Engineer: The target is the sulfur carrier protein ThiS: MNISVNGEPREVAPGTALDALVGTLTAAPSGVAAALNETVVPRARWSATALADGDRVEILTAVQGG

The starting binder is a 125-residue nanobody: EVQLLESGGGEVQPGGSLRLSCAASGFTDEVSFSSWYRQAPGKQREWVSTIFSNGNTRYAESVKGRFTISRDNAKNTLYLQMSSLRAEDTAVYYCAKHVWKFEGGEPVGTVDTYWGQGTLVTVKP

Structure prediction before any mutation:
Amino acid sequence: MNISVNGEPREVAPGTALDALVGTLTAAPSGVAAALNETVVPRARWSATALADGDRVEILTAVQGG
Amino acid sequence: EVQLLESGGGEVQPGGSLRLSCAASGFTDEVSFSSWYRQAPGKQREWVSTIFSNGNTRYAESVKGRFTISRDNAKNTLYLQMSSLRAEDTAVYYCAKHVWKFEGGEPVGTVDTYWGQGTLVTVKP
């Protein structure tokens, strides 16, 4: 199935949950926020949040510095 | 009031160069990333490049080595230096800010995306 991550097209396996997707993008256990279709998904709900074809995911990571 | 204003688009020969600018106002206190997107006729808007607050950059594979994103913090202006332009680069180019809201140190609610009006880049045959 096809989704986007920060606008970039990606193909993921059917039934992929948000926590699995985030794990492929970063190894960091904290400092990461995710939104699905413009709605912030709290970290505690990532594993229970299944992705669907056409979903738009935004990821905010702790990669900032001065 | 927040605003994003693109400029620098125009017509260029294949192999030519352009520099796009995006002047931002009203964004100084938000947690956000700035990006360039483009939309060719009949296609979906596609991601081109992102610059993070620490200066790290990412690029779509189709533009790597040809495009450079940068910024001037004193002017609150985002740039896209485009080189080695090809016909496939013809599109309306948009700058975007994705603004995240926090309460008590936690991300909350929705992500607000602000878009400029777009600037047209045409690479002549």
């Amino acid at each position: 199935m096809n989704i986007s991550v920060n606008g970039e097209p990606r193909e993921v396996a059917p039934g992929t949950a948000l926590d699995a997707l985030v794990g492929t993008l970063t190894a960091a256990p904290s400092g990461v926020a995710a939104a699905l279709n413009e709605t912030v998904v709290p970290r505690a709900r990532w594993s229970a949040t299944a992705l669907a074809d056409g979903d738009r995911v935004e990821i905010l990571t702790a990669v900032q510095g001065g | 009031e927040v605003q994003l204003l693109e400029s620098g688009g125009g017509e260029v020969q294949p192999g030519g160069s352009l520099r796009l600018s995006c002047a931002a106002s009203g964004f100084t206190d938000e947690v956000s990333f700035s990006s360039w997107y483009r939309q060719a006729p009949g296609k979906q808007r596609e991601w081109v490049s992102t610059i993070f607050s620490n200066g790290n950059t990412r690029y779509a594979e189709s533009v790597k080595g040809r495009f450079t994103i940068s910024r001037d913090n004193a002017k609150n202006t985002l740039y896209l230096q485009m080189s080695s332009l090809r016909a496939e680069d013809t599109a309306v180019y948009y700058c975007a800010k994705h603004v995240w809201k926090f309460e008590g140190g936690e991300p909350v609610g929705t992500v607000d995306t602000y878009w400029g009006q777009g600037t047209l880049v045409t690479v002549k045959p």

How does it sit on the target?

Analyst: Mostly through CDR3. With residues numbered sequentially along each chain, rather than by an antibody scheme, binder W100 lies against target A33, A34, A35, V40, E58 and L60. Binder G109 and V111 form backbone hydrogen bonds with target V40 and E38, respectively. Elsewhere, binder W47 rests on target G7 and E8, and binder R58 forms a salt bridge with that same E8. Every structure and outcome here is a computed estimate, not a measurement.

Engineer: Take that design as the baseline, meaning the best so far. How does V111->N change predicted affinity?

Analyst: It probably lowers it. Valine pairs its backbone with target E38, while the asparagine variant has no reliable pose. Asparagine has the same backbone groups, so the nonpolar side chain may help hold that pairing in place.

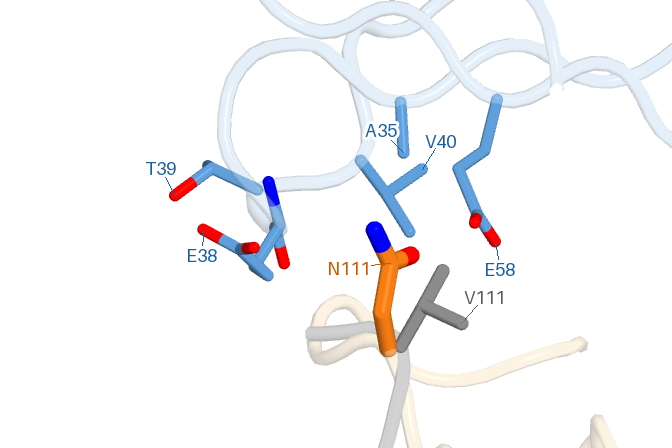
V111->N is overlaid on the baseline pose near target E38, V40 and E58, with the old side chain gray, the new one orange and target residues blue. These views use one predicted model apiece and draw its polar contacts as dashes; the text follows the consensus of the predictions, so the two can differ.

Engineer: Does P107->Y make the modelled binder stick better?

Analyst: No, predicted binding is worse. This CDR3 proline sits against target A33 and V40, and with tyrosine the binder's placement becomes uncertain. A compact, rigid ring may suit that small nonpolar patch.

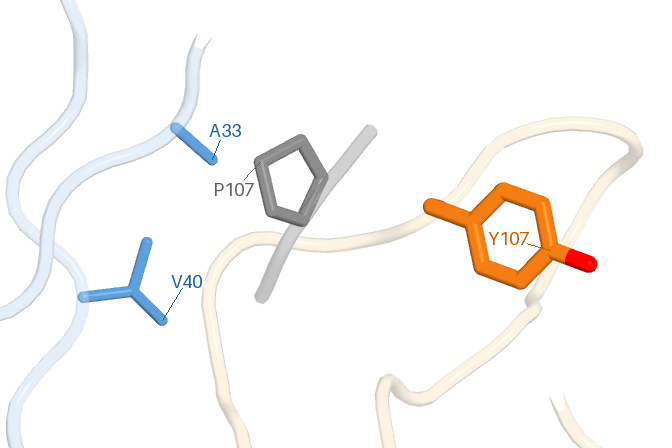
P107->Y is overlaid on the baseline pose beside target A33 and V40.

Engineer: Does P107->E leave predicted binding unchanged?

Analyst: No, the estimate goes down, again without a dependable pose. Glutamate would bring a charge to nonpolar target A33 and V40. Both replacements also give up proline's backbone constraint, a possible shared cause.

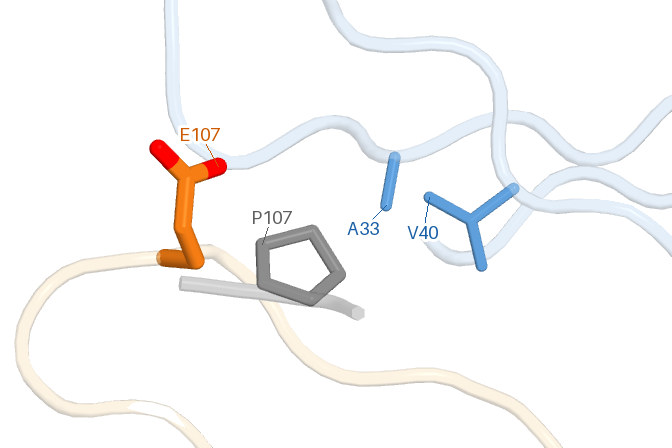
P107->E appears on the baseline pose with target A33 and V40.

Engineer: What would you expect from V111->W?

Analyst: Expect much weaker binding. Valine's backbone bond to target E38 can't be followed in this variant, which has no clear placement. The bulky indole plausibly crowds a spot where the two chains must lie close.

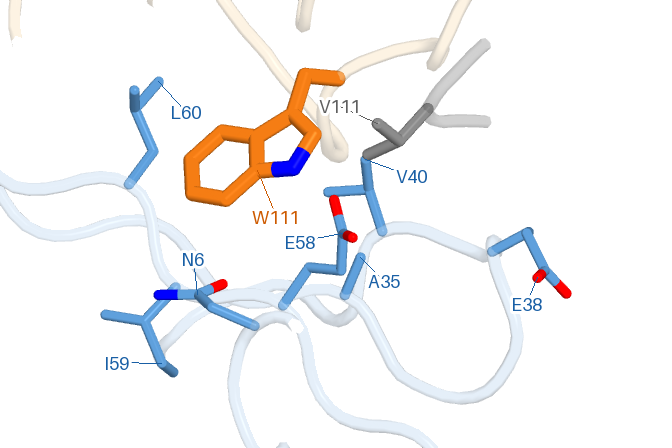
V111->W is set on the baseline pose among target A35, E38, V40 and E58.

Engineer: If W100->I were built, would it beat the baseline?

Analyst: Probably not; it is predicted to fall short. Tryptophan spans the target surface from the alanines and V40 across to E58 and L60, whereas isoleucine yields no settled pose. Being hydrophobic seems insufficient without the broad, flat ring.

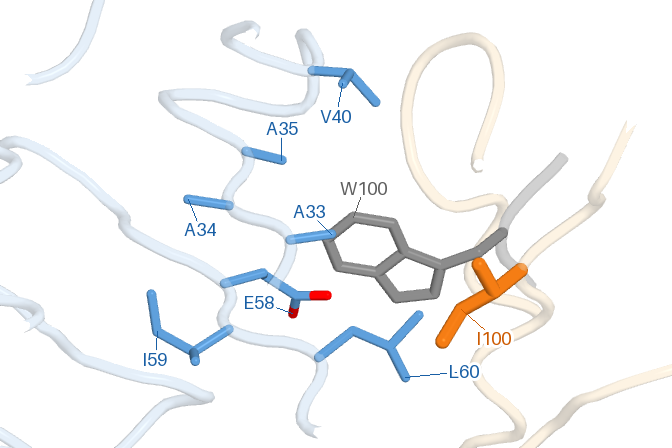
W100->I is overlaid on the baseline pose against target A33 to A35, V40, E58 and L60.

Engineer: Does G109->A hold the target more firmly in the model?

Analyst: No, less firmly, as computed. Glycine bonds backbone to backbone with target V40, and the alanine variant can't be placed reliably. The loop may need glycine's backbone freedom or lack room for a methyl group.

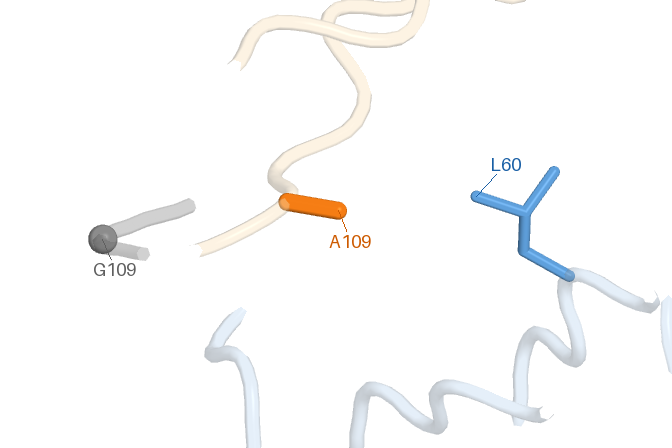
G109->A is shown on the baseline pose with target L60.

Engineer: How does F33->W, in CDR1, change predicted affinity?

Analyst: It probably lowers it sharply. Binder F33 only grazes target I59 and L60, yet tryptophan leaves the pose in doubt. The larger double ring may not fit the available space.

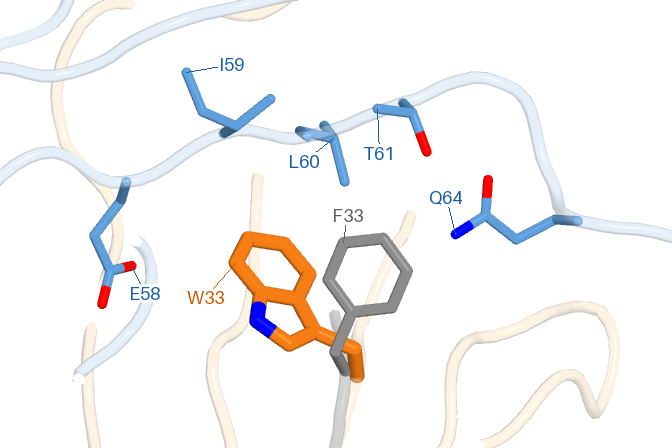
F33->W is laid onto the baseline pose near target E58, I59, L60 and T61.

Engineer: Does D112->E improve modelled binding?

Analyst: No, it is predicted to make it worse. This CDR3 aspartate has no consistent contact with the target, and the glutamate variant has no trustworthy pose. The contacts don't explain the loss.

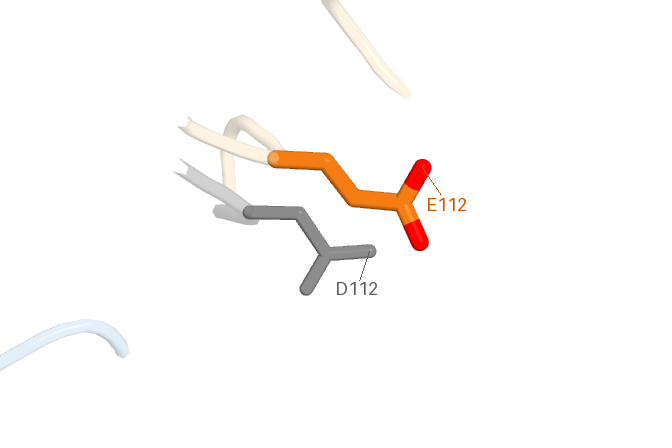
D112->E is overlaid on the baseline pose, with no target residue close enough to draw.

Engineer: The baseline is still the starting design. Does S53->P leave predicted binding unchanged?

Analyst: No, the estimate goes up, and this becomes the baseline. The CDR2 serine has no lasting target contact, whereas proline rests against target L60, a leucine that binder V31, W100 and F102 also touch. The added nonpolar contact probably helps, and proline may stiffen the loop too.

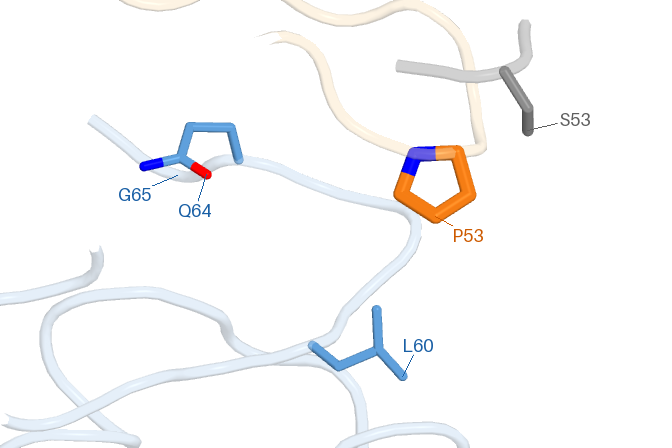
S53->P is shown with target L60, Q64 and G65.

Engineer: With P53 carried forward, what would you expect from V111->Y?

Analyst: Expect far weaker binding. Valine's pairing with target E38 gives way to an uncertain pose. As in the tryptophan trial at this position, a large aromatic side chain seems hard to accommodate.

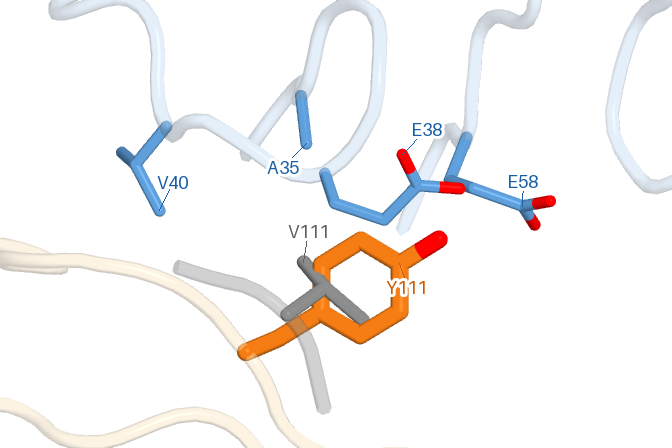
V111->Y is shown among target A35, E38, V40 and E58.

Engineer: Would a W100->F variant beat the baseline?

Analyst: Probably not; its computed binding is weaker. Phenylalanine still touches target A33, E58 and L60 but loses A34, A35 and V40, and binder F102 also loses contact with target L60. Together with the isoleucine trial, this suggests that the patch needs tryptophan's full breadth.

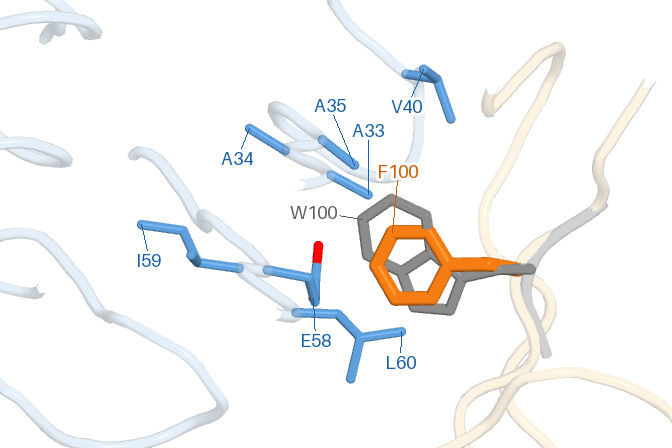
W100->F is shown with target A33 to A35, V40, E58 and L60.

Engineer: Is V108->T predicted to hold the target more firmly than the baseline does?

Analyst: No, much less firmly in the model. This CDR3 valine only brushes target V40, yet the similarly shaped, more polar threonine leaves no convincing pose. So light a contact doesn't account for so large a drop.

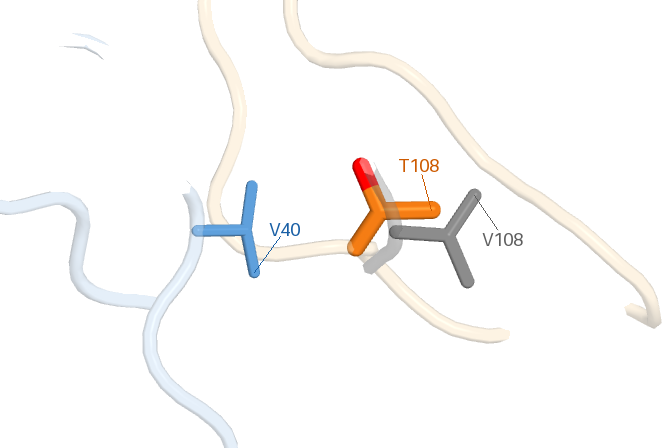
V108->T is overlaid on the baseline pose beside target V40.

Engineer: How does V108->Y change predicted affinity?

Analyst: It probably leaves it about the same, so the baseline keeps valine. Tyrosine skims target V40 just as valine does. The position apparently has room for a ring but gains nothing from it, and a hydroxyl as such can't explain the threonine result.

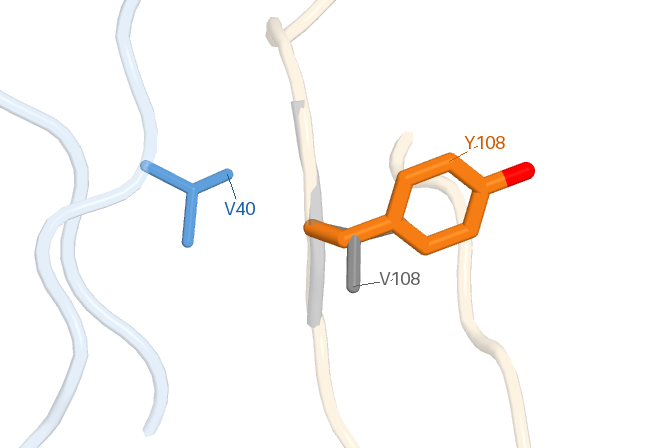
V108->Y is shown beside target V40.

Engineer: Does V111->T make the modelled binder stick better?

Analyst: No, predicted binding is far worse. Threonine nearly matches valine's shape, but the pose with the backbone bond to target E38 is no longer assured. Since both polar swaps and both aromatic swaps lose, I infer that this position needs a side chain that is compact and nonpolar.

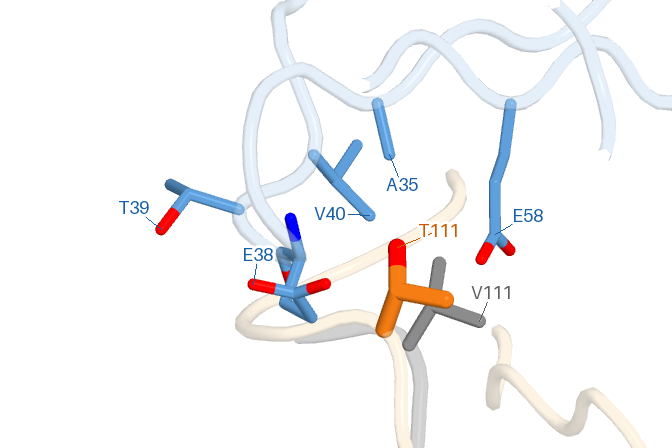
V111->T is set on the baseline pose near target A35, E38, V40 and E58.

Engineer: Does F33->Y leave predicted binding unchanged?

Analyst: No, the estimate rises, and Y33 joins P53 in the baseline. Phenylalanine makes only glancing contact with target N6, E58, I59 and L60. Tyrosine hydrogen-bonds to N6 and E58 and leans on N6, while binder V111 gains contact with target E58. The hydroxyl plausibly reaches these polar partners without the width that tryptophan adds.

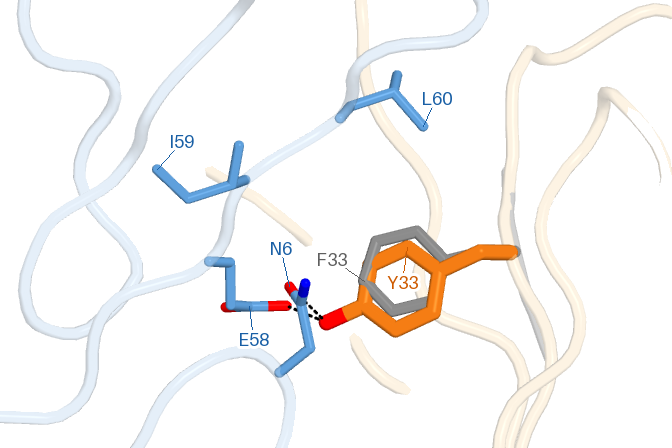
F33->Y is shown with target N6, E58, I59 and L60.

Engineer: What would you expect from F52->Q on that baseline?

Analyst: Expect stronger binding, so the swap is kept. This CDR2 phenylalanine lies against target N6, whereas glutamine hydrogen-bonds to the backbone of target I59 and T61 and to the T61 side chain. Other binder residues gain too: Y33 meets target L60, W47 bonds to the backbone of target N6, and N54 pairs backbones with target T61. An amide can donate and accept hydrogen bonds, which probably suits this exposed stretch of backbone better than a phenyl ring.

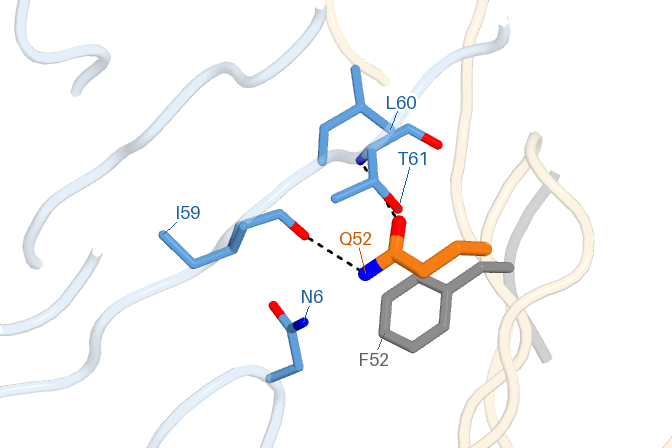
F52->Q is shown with target N6, I59, L60 and T61.

Engineer: Which design is best overall?

Analyst: The one combining S53->P, F33->Y and F52->Q. It is predicted to bind far better than the start, and its interface is modelled with confidence.

Its sequence is: EVQLLESGGGEVQPGGSLRLSCAASGFTDEVSYSSWYRQAPGKQREWVSTIQPNGNTRYAESVKGRFTISRDNAKNTLYLQMSSLRAEDTAVYYCAKHVWKFEGGEPVGTVDTYWGQGTLVTVKP

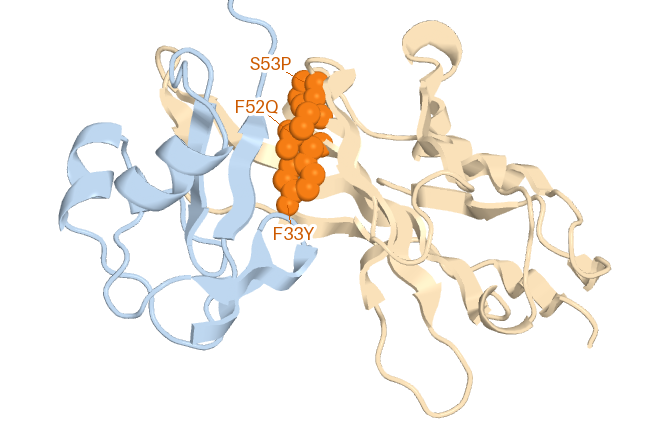
The whole final complex shows the target in pale blue and the binder in pale orange, with side chains that differ from the start as orange spheres.

Engineer: What does this target want from a binder?

Analyst: The predictions favor nonpolar cover bordered by hydrogen bonds. Binder W100 supplies a broad ring over target A33 to A35, V40, E58 and L60. Binder P107 adds a compact contact with target A33 and V40, while binder V31, P53 and F102 gather around target L60. Glycine at binder position 109 and valine at 111 are favored for the backbone pairing with target V40 and E38.

On the polar side, the predictions favor binder Y33 reaching target N6 and E58, and binder Q52 bonding to target I59 and T61. Binder W47 and T50 bond to the backbone of target N6, binder N54 engages target T61, and binder R58 keeps its salt bridge with target E8, though no trial varies those positions.

They argue against shrinking binder W100, replacing P107 or G109, putting polar or bulky side chains at 111, and using tryptophan at 33. Threonine at 108 and glutamate at 112 are also disfavored, so a binder residue with little target contact is not necessarily free to change.